Side-chain choices in a minibinder against YcgF

The starting design is a helical minibinder of 85 residues that lays its first helix against YcgF, the blue light- and temperature-regulated antirepressor of Gammaproteobacteria. All structures and effects on binding described here come from computational prediction, and none from experiment.

Target sequence, possibly a single domain of the protein: MFLVRLVYASRVSDSLSTDDVAQILEHSRSNNRSHDISGLLCFNHEYFLQCLEGSRARVNALYQRILSDTRHQDILLLSYGEITERNFGRWSMGYIPASSIIRETTMRFSGKSEFNPYEMTGDSAHALLVELARNTPTLE

Starting design: SEKEARRKLRYYLILFILYLKQAQKSGSNLKPMIKKAKKQLEKLKKAFDEYAKETEDEKAIKKAKDELDELIKIYAELVKKEAAQ

Co-folded model of the target and the binder:
């Protein structure tokens, strides 16, 4: 069974209610736990950036559900590949508000000081998430 | 601008909801969760004040205030629960 990592970005629609967004975040956690998917989600008022780790079949199935979810806009696959071990295995889904990201951290992984995952490579976006998991309190 | 203030308010509403849900799941470890939620509530109140200042739509302000007040009620229930421990 292949262990894979998937990194994607999406836009937060202005038309979504606050409850809709919270529901998306909570459903991701519940579904991931039952399918042995781990990961980290970084978000602000404009963007989601998420890494998913798990078996190839389960991560692919989850990504298909994300692609069909009309509440996610402009979904962009940044990276997909086989991995040897999980980075976020202690969480079914950790959450990081992007407002907790300091400018210096963003500059280490991006050509700009502003958090914009659409302007990052998949490797850099993943490395940012790994750094945030180590150094920033997450919502569980 | 009003659009920027609205987006900031929405963001801090979402954060506060997530902190409240995390605290509601915590059984005997409420004190640190309430401390985190209180910090986010302070930021949320500031974001609401800015939004109310930047928008002329009184109906929108009332809707946002009602949502904020509902969340404050949930927060107050958690504080009472912690005090009873």
């Amino acid at each position: 069974m292949f262990l894979v990592r998937l990194v994607y970005a999406s836009r937060v629609s202005d038309s979504l209610s606050t409850d809709d967004v919270a529901q998306i975040l909570e459903h991701s956690r519940s579904n991931n736990r039952s399918h042995d998917i781990s990961g980290l989600l970084c978000f602000n008022h404009e963007y989601f950036l998420q890494c998913l780790e798990g078996s190839r079949a389960r991560v692919n199935a989850l990504y298909q559900r994300i692609l069909s979810d009309t509440r996610h806009q402009d979904i962009l696959l940044l990276s997909y590949g086989e991995i040897t071990e999980r980075n976020f295995g202690r969480w079914s889904m950790g959450y990081i508000p992007a407002s907790s990201i300091i400018r210096e951290t963003t500059m280490r992984f991006s050509g700009k000081s502003e958090f914009n995952p659409y302007e990052m490579t998949g490797d850099s976006a993943h490395a940012l998430l790994v750094e945030l998991a180590r150094n920033t309190p997450t919502l569980e | 601008s009003e659009k920027e203030a609205r987006r900031k308010l929405r963001y801090y509403l979402i954060l506060f909801i997530l902190y409240l849900k995390q605290a509601q799941k915590s059984g005997s470890n409420l004190k640190p969760m309430i401390k985190k939620a209180k910090k986010q509530l302070e930021k949320l109140k500031k974001a609401f004040d800015e939004y109310a200042k930047e928008t002329e739509d009184e109906k929108a302000i009332k809707k946002a205030k009602d949502e904020l007040d509902e969340l404050i009620k949930i927060y107050a229930e958690l504080v009472k629960k912690e005090a009873a421990q």

The middle of binder helix 1 presents a nonpolar face. Its Leu13, Ile14 and Ile17 gather around target Thr18, while its Tyr11, Leu15 and Leu18 cover target Phe43. At one end, binder Arg7 forms a salt bridge with target Asp14, and binder Arg10 hydrogen-bonds to the target backbone. At the other, binder Tyr19 meets target Leu139, and binder Lys21 and Lys25 reach target Glu26. All substitutions are in the binder, and each variant is compared with its parent, the best design up to that point.

1. The substitution p.Tyr19Gln is predicted to weaken binding. The parent's ring rests against target Leu139, and a smaller, polar amide is probably a poorer partner for that leucine. The variant cannot be placed reliably on the target, so its own contacts are unknown.

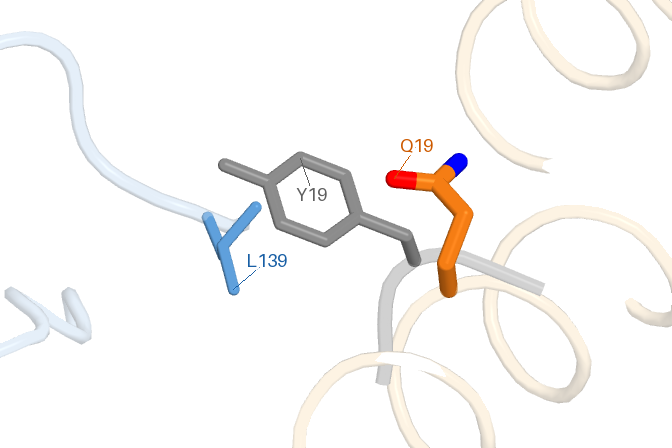
Binder p.Tyr19Gln beside target Leu139, with the old side chain gray, the new one orange and the target blue. Here and below, any dashes link polar atoms that lie close in one sampled model; a bond that most other predictions lack is treated as absent in the text.

2. With p.Tyr19Phe/p.Gln22Met, predicted binding weakens. Phenylalanine retains the ring that meets target Leu139 but lacks the hydroxyl, and methionine replaces a glutamine that only grazes target Thr138, Leu139 and Glu140. Either lost polar group could matter, but there is no dependable complex to inspect.

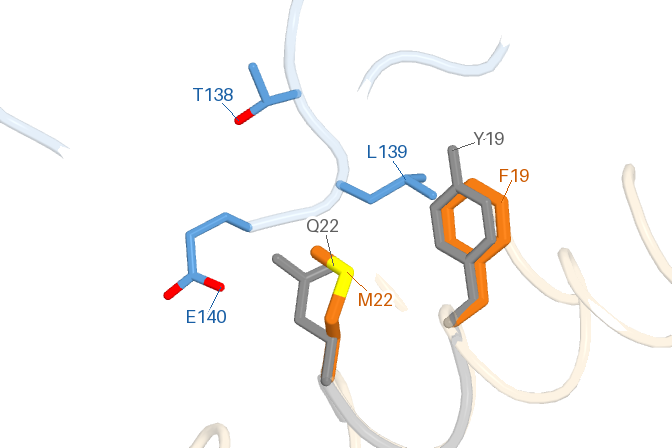
Binder p.Tyr19Phe/p.Gln22Met with target Thr138, Leu139 and Glu140.

3. The pair p.Arg7Lys/p.Tyr19Met is also predicted to weaken binding. Lysine keeps the charge that pairs with target Asp14 but offers fewer hydrogen-bonding geometries than arginine, and methionine removes the flat ring beside target Leu139. The binder's position becomes uncertain, and the two effects cannot be separated.

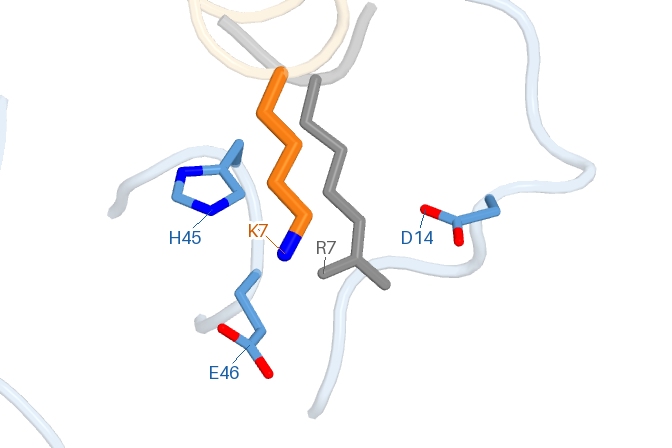
Binder p.Arg7Lys with target Asp14, His45 and Glu46.

4. Weaker binding is predicted for p.Arg7Glu/p.Leu18Tyr. Glutamate puts a negative charge where arginine pairs with target Asp14, while tyrosine adds bulk where leucine fits among target Leu25, Phe43 and Leu139. Repulsion and crowding are both plausible, although no trustworthy arrangement emerges to show either.

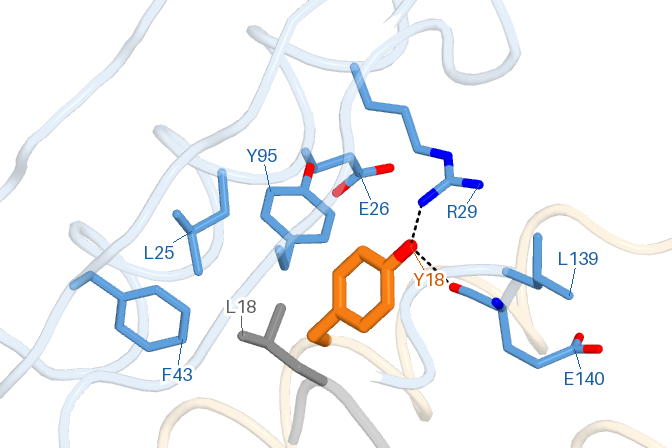
Binder p.Leu18Tyr amid target residues including Leu25, Phe43 and Leu139.

5. Combining p.Tyr11Phe/p.Leu13Lys is predicted to weaken binding. In the parent, binder Tyr11 lies against target Phe43, Asn44 and Pro97 and hydrogen-bonds to target Ser99. Phenylalanine has no hydroxyl for such bonds, and lysine brings a charge to a nonpolar contact with target Thr18. Without a reliable complex, either change may be responsible.

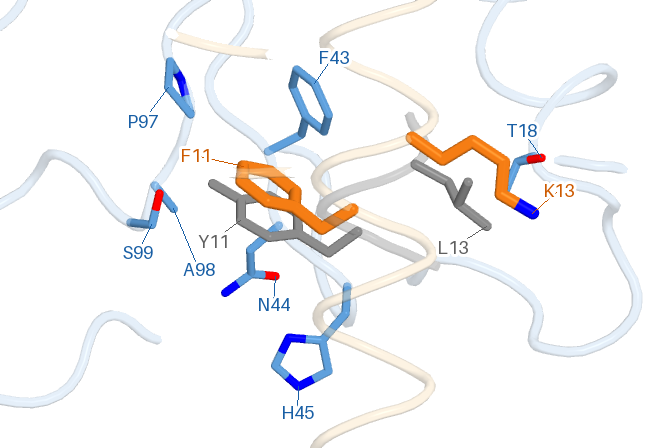
Binder p.Tyr11Phe/p.Leu13Lys near target Thr18, Phe43, Pro97 and Ser99.

6. Modelled binding weakens with p.Ile14Gln/p.Gln22Met. Binder Ile14 sits against target Thr18 and Val21, where a glutamine might have to shed water without finding hydrogen-bond partners. This remains an inference, since binder position 22 changes too and the variant has no well-defined placement.

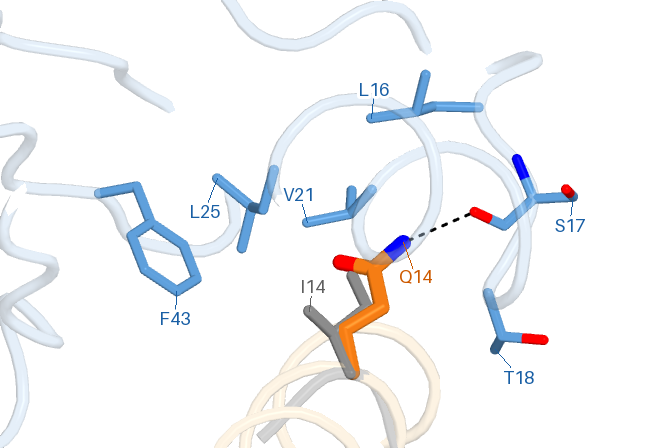
Binder p.Ile14Gln near target Thr18, Val21, Leu25 and Phe43.

7. The substitution p.Tyr11Thr leaves predicted binding about the same. Threonine still touches target Phe43 and Pro97 but gives up target Asn44 and Ser99, and binder Arg10 loses its bond to the backbone of target Ser13. New contacts may compensate: binder Tyr12 reaches target Pro97, binder Ile14 meets target Ala22, and binder Glu67 hydrogen-bonds to target Thr18. The tyrosine thus seems replaceable, though the parent is retained.

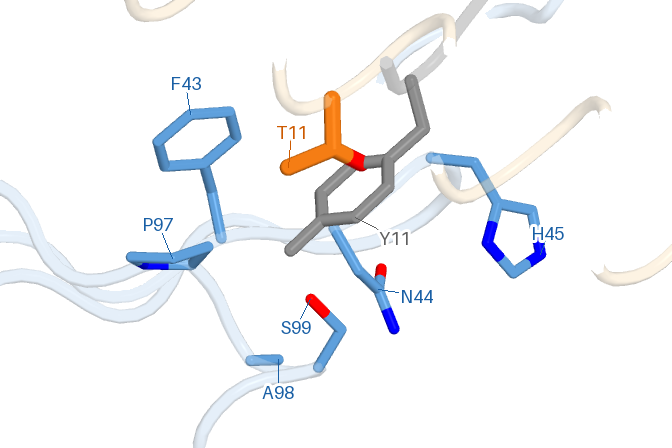
Binder p.Tyr11Thr near target Phe43, Asn44, Pro97 and Ser99.

8. Little change in binding is predicted for p.Lys45Arg. Neither side chain makes a lasting contact with the target from this site on binder helix 2, and the charge is conserved. The substitution is not carried forward.

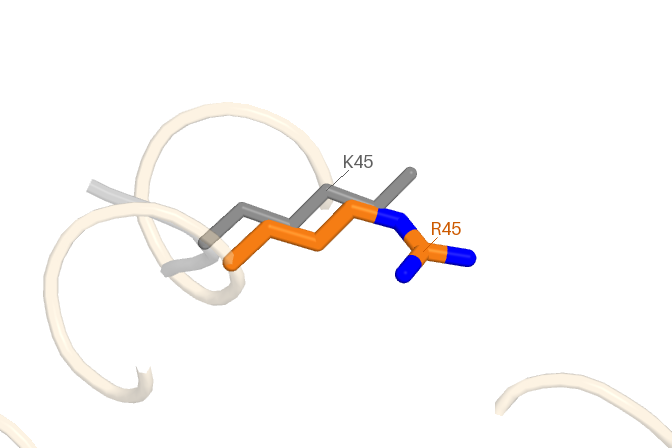
Binder p.Lys45Arg, with no target residue near enough to draw.

9. On its own, p.Gln22Tyr is predicted to weaken binding. The parent's glutamine only brushes target residues 138 to 140, so lost contact hardly explains the result. A rigid ring may be difficult to accommodate here, but the variant's placement is too uncertain to tell.

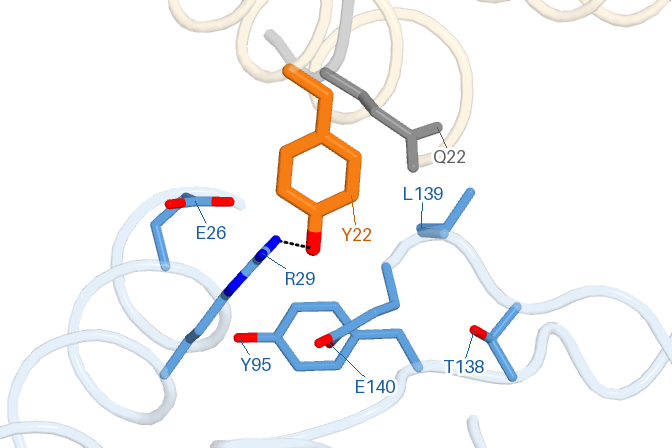
Binder p.Gln22Tyr near target Glu26, Arg29, Thr138, Leu139 and Glu140.

10. Taken alone, p.Leu18Tyr weakens predicted binding. No convincing complex results, which suggests that the nonpolar patch of target Leu25, Phe43 and Leu139 suits leucine better than a longer ring with a polar tip. This substitution could account for variant 4, so that result does not establish a cost for the charge reversal.

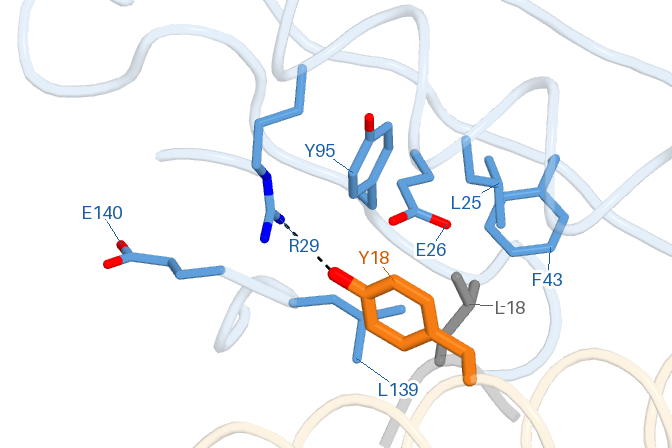
Binder p.Leu18Tyr near target Leu25, Phe43, Tyr95 and Leu139.

11. For p.Tyr11Phe/p.Lys21Ser, the prediction is weaker binding. The hydroxyl facing target Ser99 disappears, and serine is probably too short to reach target Glu26 as the lysine does. The new contacts cannot be established, and as in variant 5, phenylalanine cannot be judged apart from its companion.

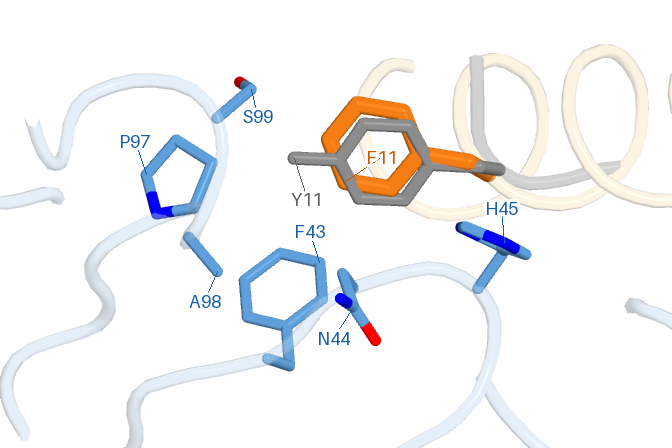
Binder p.Tyr11Phe near target Phe43, Asn44, Pro97 and Ser99.

12. The substitution p.Ile17Arg is predicted to strengthen binding greatly. Isoleucine simply rests on target Thr18 and Ala22, whereas arginine lies along target Thr18 and Asp19, hydrogen-bonding to the first and forming a salt bridge with the second. Its long stem apparently preserves nonpolar contact while its charged tip engages an unused carboxylate. Binder Lys21 also gains a salt bridge to target Asp19, and binder Glu67 a hydrogen bond to target Thr18, although binder Arg10 releases the backbone of target Ser13. This variant becomes the parent.

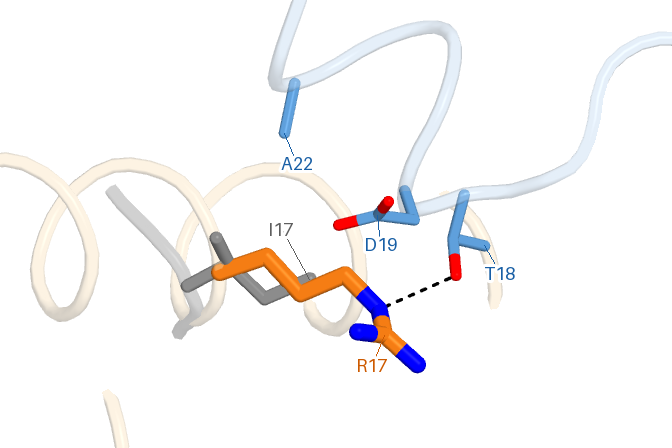
Binder p.Ile17Arg with target Thr18, Asp19 and Ala22.

13. Against the new parent, p.Arg17Gln/p.Gln22Phe is predicted to weaken binding. Binder Gln17 keeps the hydrogen bond to target Thr18 and still touches target Asp19, but cannot form a salt bridge. Binder Phe22 keeps the contact with target Arg29 and adds one with target Glu26. The lost charge pair is a likely cause, though the ring may contribute.

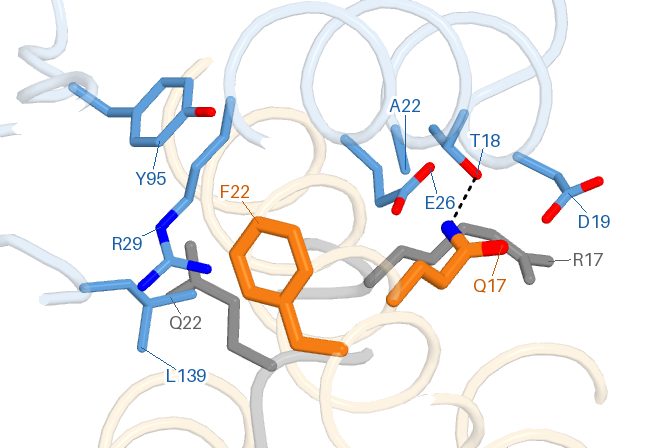
Binder p.Arg17Gln/p.Gln22Phe near target Thr18, Asp19, Glu26 and Arg29.

14. Predicted binding weakens sharply with p.Ile14Leu/p.Gln22Trp. Binder Ile14 now fits among target Thr18, Val21, Ala22 and Phe43, and leucine, though equally large, branches differently. Tryptophan adds considerable bulk where glutamine meets target Arg29. Either could spoil the fit, and no reliable complex distinguishes them.

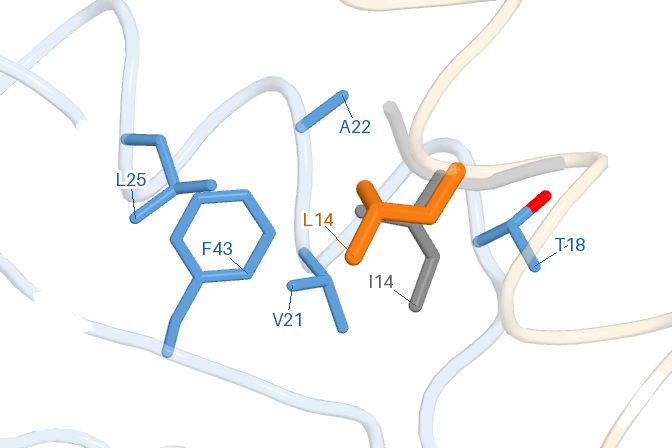
Binder p.Ile14Leu with target Thr18, Val21, Ala22, Leu25 and Phe43.

15. Stronger binding is predicted for p.Tyr11Phe/p.Ile61Val. In this parent, binder Tyr11 touches target Phe43 and Pro97 without bonding to target Ser99, and phenylalanine keeps both contacts. Shedding an unused hydroxyl may help, whereas variants 5 and 11 start from a hydrogen-bonded tyrosine and carry different companions. Binder Lys25 also gains contact with target Glu26. Binder position 61, on helix 3, has no persistent target contact before or after, but an indirect effect is possible. Both substitutions are carried forward.

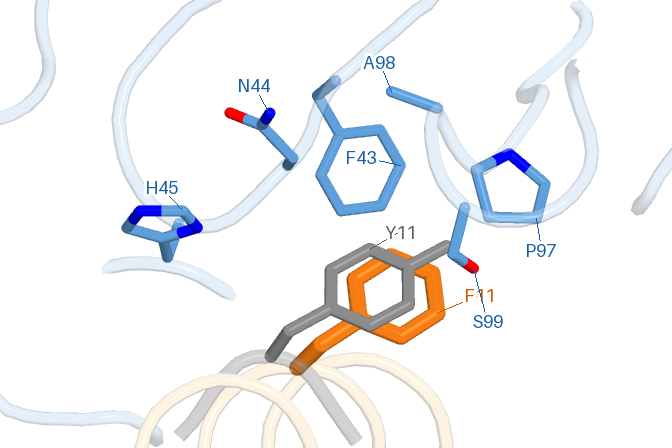
Binder p.Tyr11Phe among target residues including Phe43, Pro97 and Ser99.

16. The substitution p.Ile14His is predicted to weaken binding severely. Isoleucine fits against target Thr18, Val21 and Ala22, and a flat, polar imidazole probably matches these small side chains poorly. The binder can no longer be positioned with confidence. Unlike variants 6 and 14, this one isolates binder position 14 as sensitive.

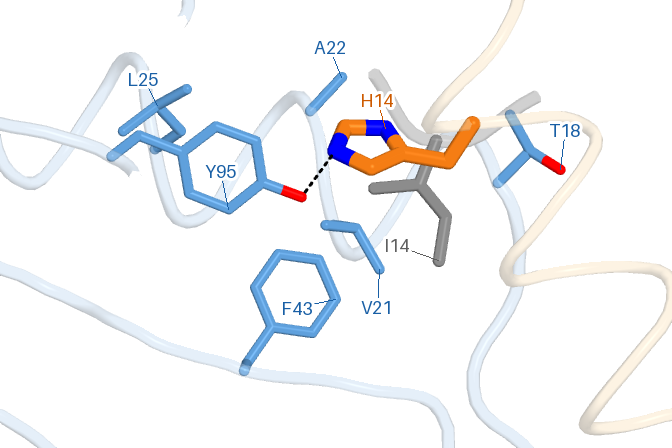
Binder p.Ile14His near target Thr18, Val21, Ala22 and Phe43.

17. With p.Ser26Ala/p.Leu68Ala, computed binding weakens. Neither binder position, on helix 1 and helix 3 respectively, holds a steady contact with the target before or after. The contacts do not explain this result, and the parent stays.

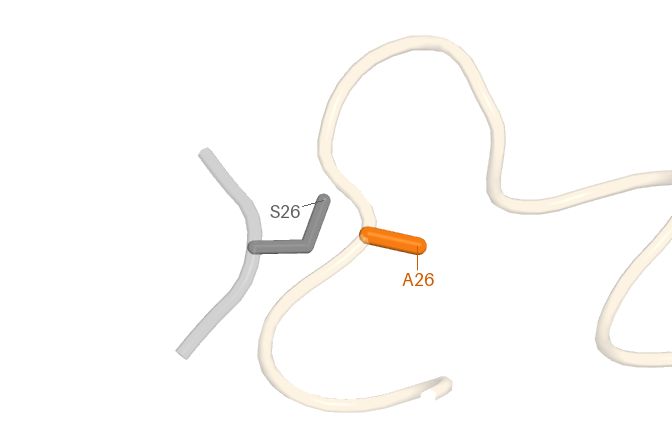
Binder p.Ser26Ala, with no target residue near enough to draw.

18. The pair p.Arg7Gln/p.Leu68Ala is predicted to strengthen binding greatly. Glutamine keeps arginine's hydrogen bond and contact with target His45 and also reaches target Ser99, while binder position 68 remains without a steady target contact. Binder Arg10, Phe11 and Leu15 gain contacts with target Thr18, Tyr95 and Thr138 respectively, and binder Leu18 and Lys21 lose those with target Tyr95 and Gln23, suggesting that the helix resettles. A shorter, neutral side chain may suit this site, but neither substitution is tested alone, and variant 17 does not exclude a role for the alanine. Both are kept.

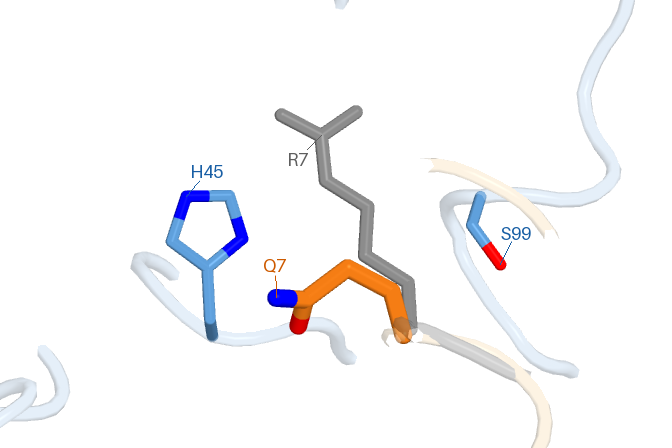
Binder p.Arg7Gln with target His45 and Ser99, the old binder superimposed on the new pose.

Variant 18 is the best design overall and is predicted to bind far more strongly than the start, in a confidently modelled complex. It carries p.Arg7Gln/p.Tyr11Phe/p.Ile17Arg/p.Ile61Val/p.Leu68Ala.

Final design: SEKEARQKLRFYLILFRLYLKQAQKSGSNLKPMIKKAKKQLEKLKKAFDEYAKETEDEKAVKKAKDEADELIKIYAELVKKEAAQ

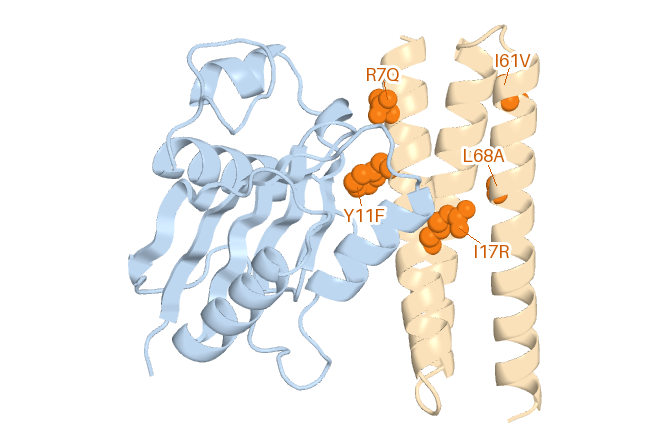
The whole final complex, with the target pale blue, the binder pale orange and side chains that differ from the start as orange spheres.

Against this target, the predictions favor a helix with a closely fitted nonpolar center. Binder Ile14 covers target Thr18, Val21, Ala22 and Phe43, binder Phe11 and Leu15 meet target Phe43 and Tyr95, and binder Leu18 lies against target Leu25. Binder position 11 allows some latitude, since threonine does about as well as the original tyrosine.

Around that center, the predictions favor matched polar partners. The best-supported is arginine at binder position 17, which engages target Thr18 and Asp19 alongside binder Glu67 and Lys21. Binder Lys25 pairs with target Glu26, and hydrogen bonds link binder Gln7 to target His45, binder Gln22 to target Arg29, and binder Tyr19 to the backbone of target Leu139 and Glu140.

The changes to avoid, judging by predictions for single substitutions, are histidine at binder position 14, tyrosine at 18 or 22, and glutamine at 19. Paired substitutions argue more tentatively against removing the charge at binder position 17 and against the other replacements tried for binder Ile14, Tyr19 and Gln22.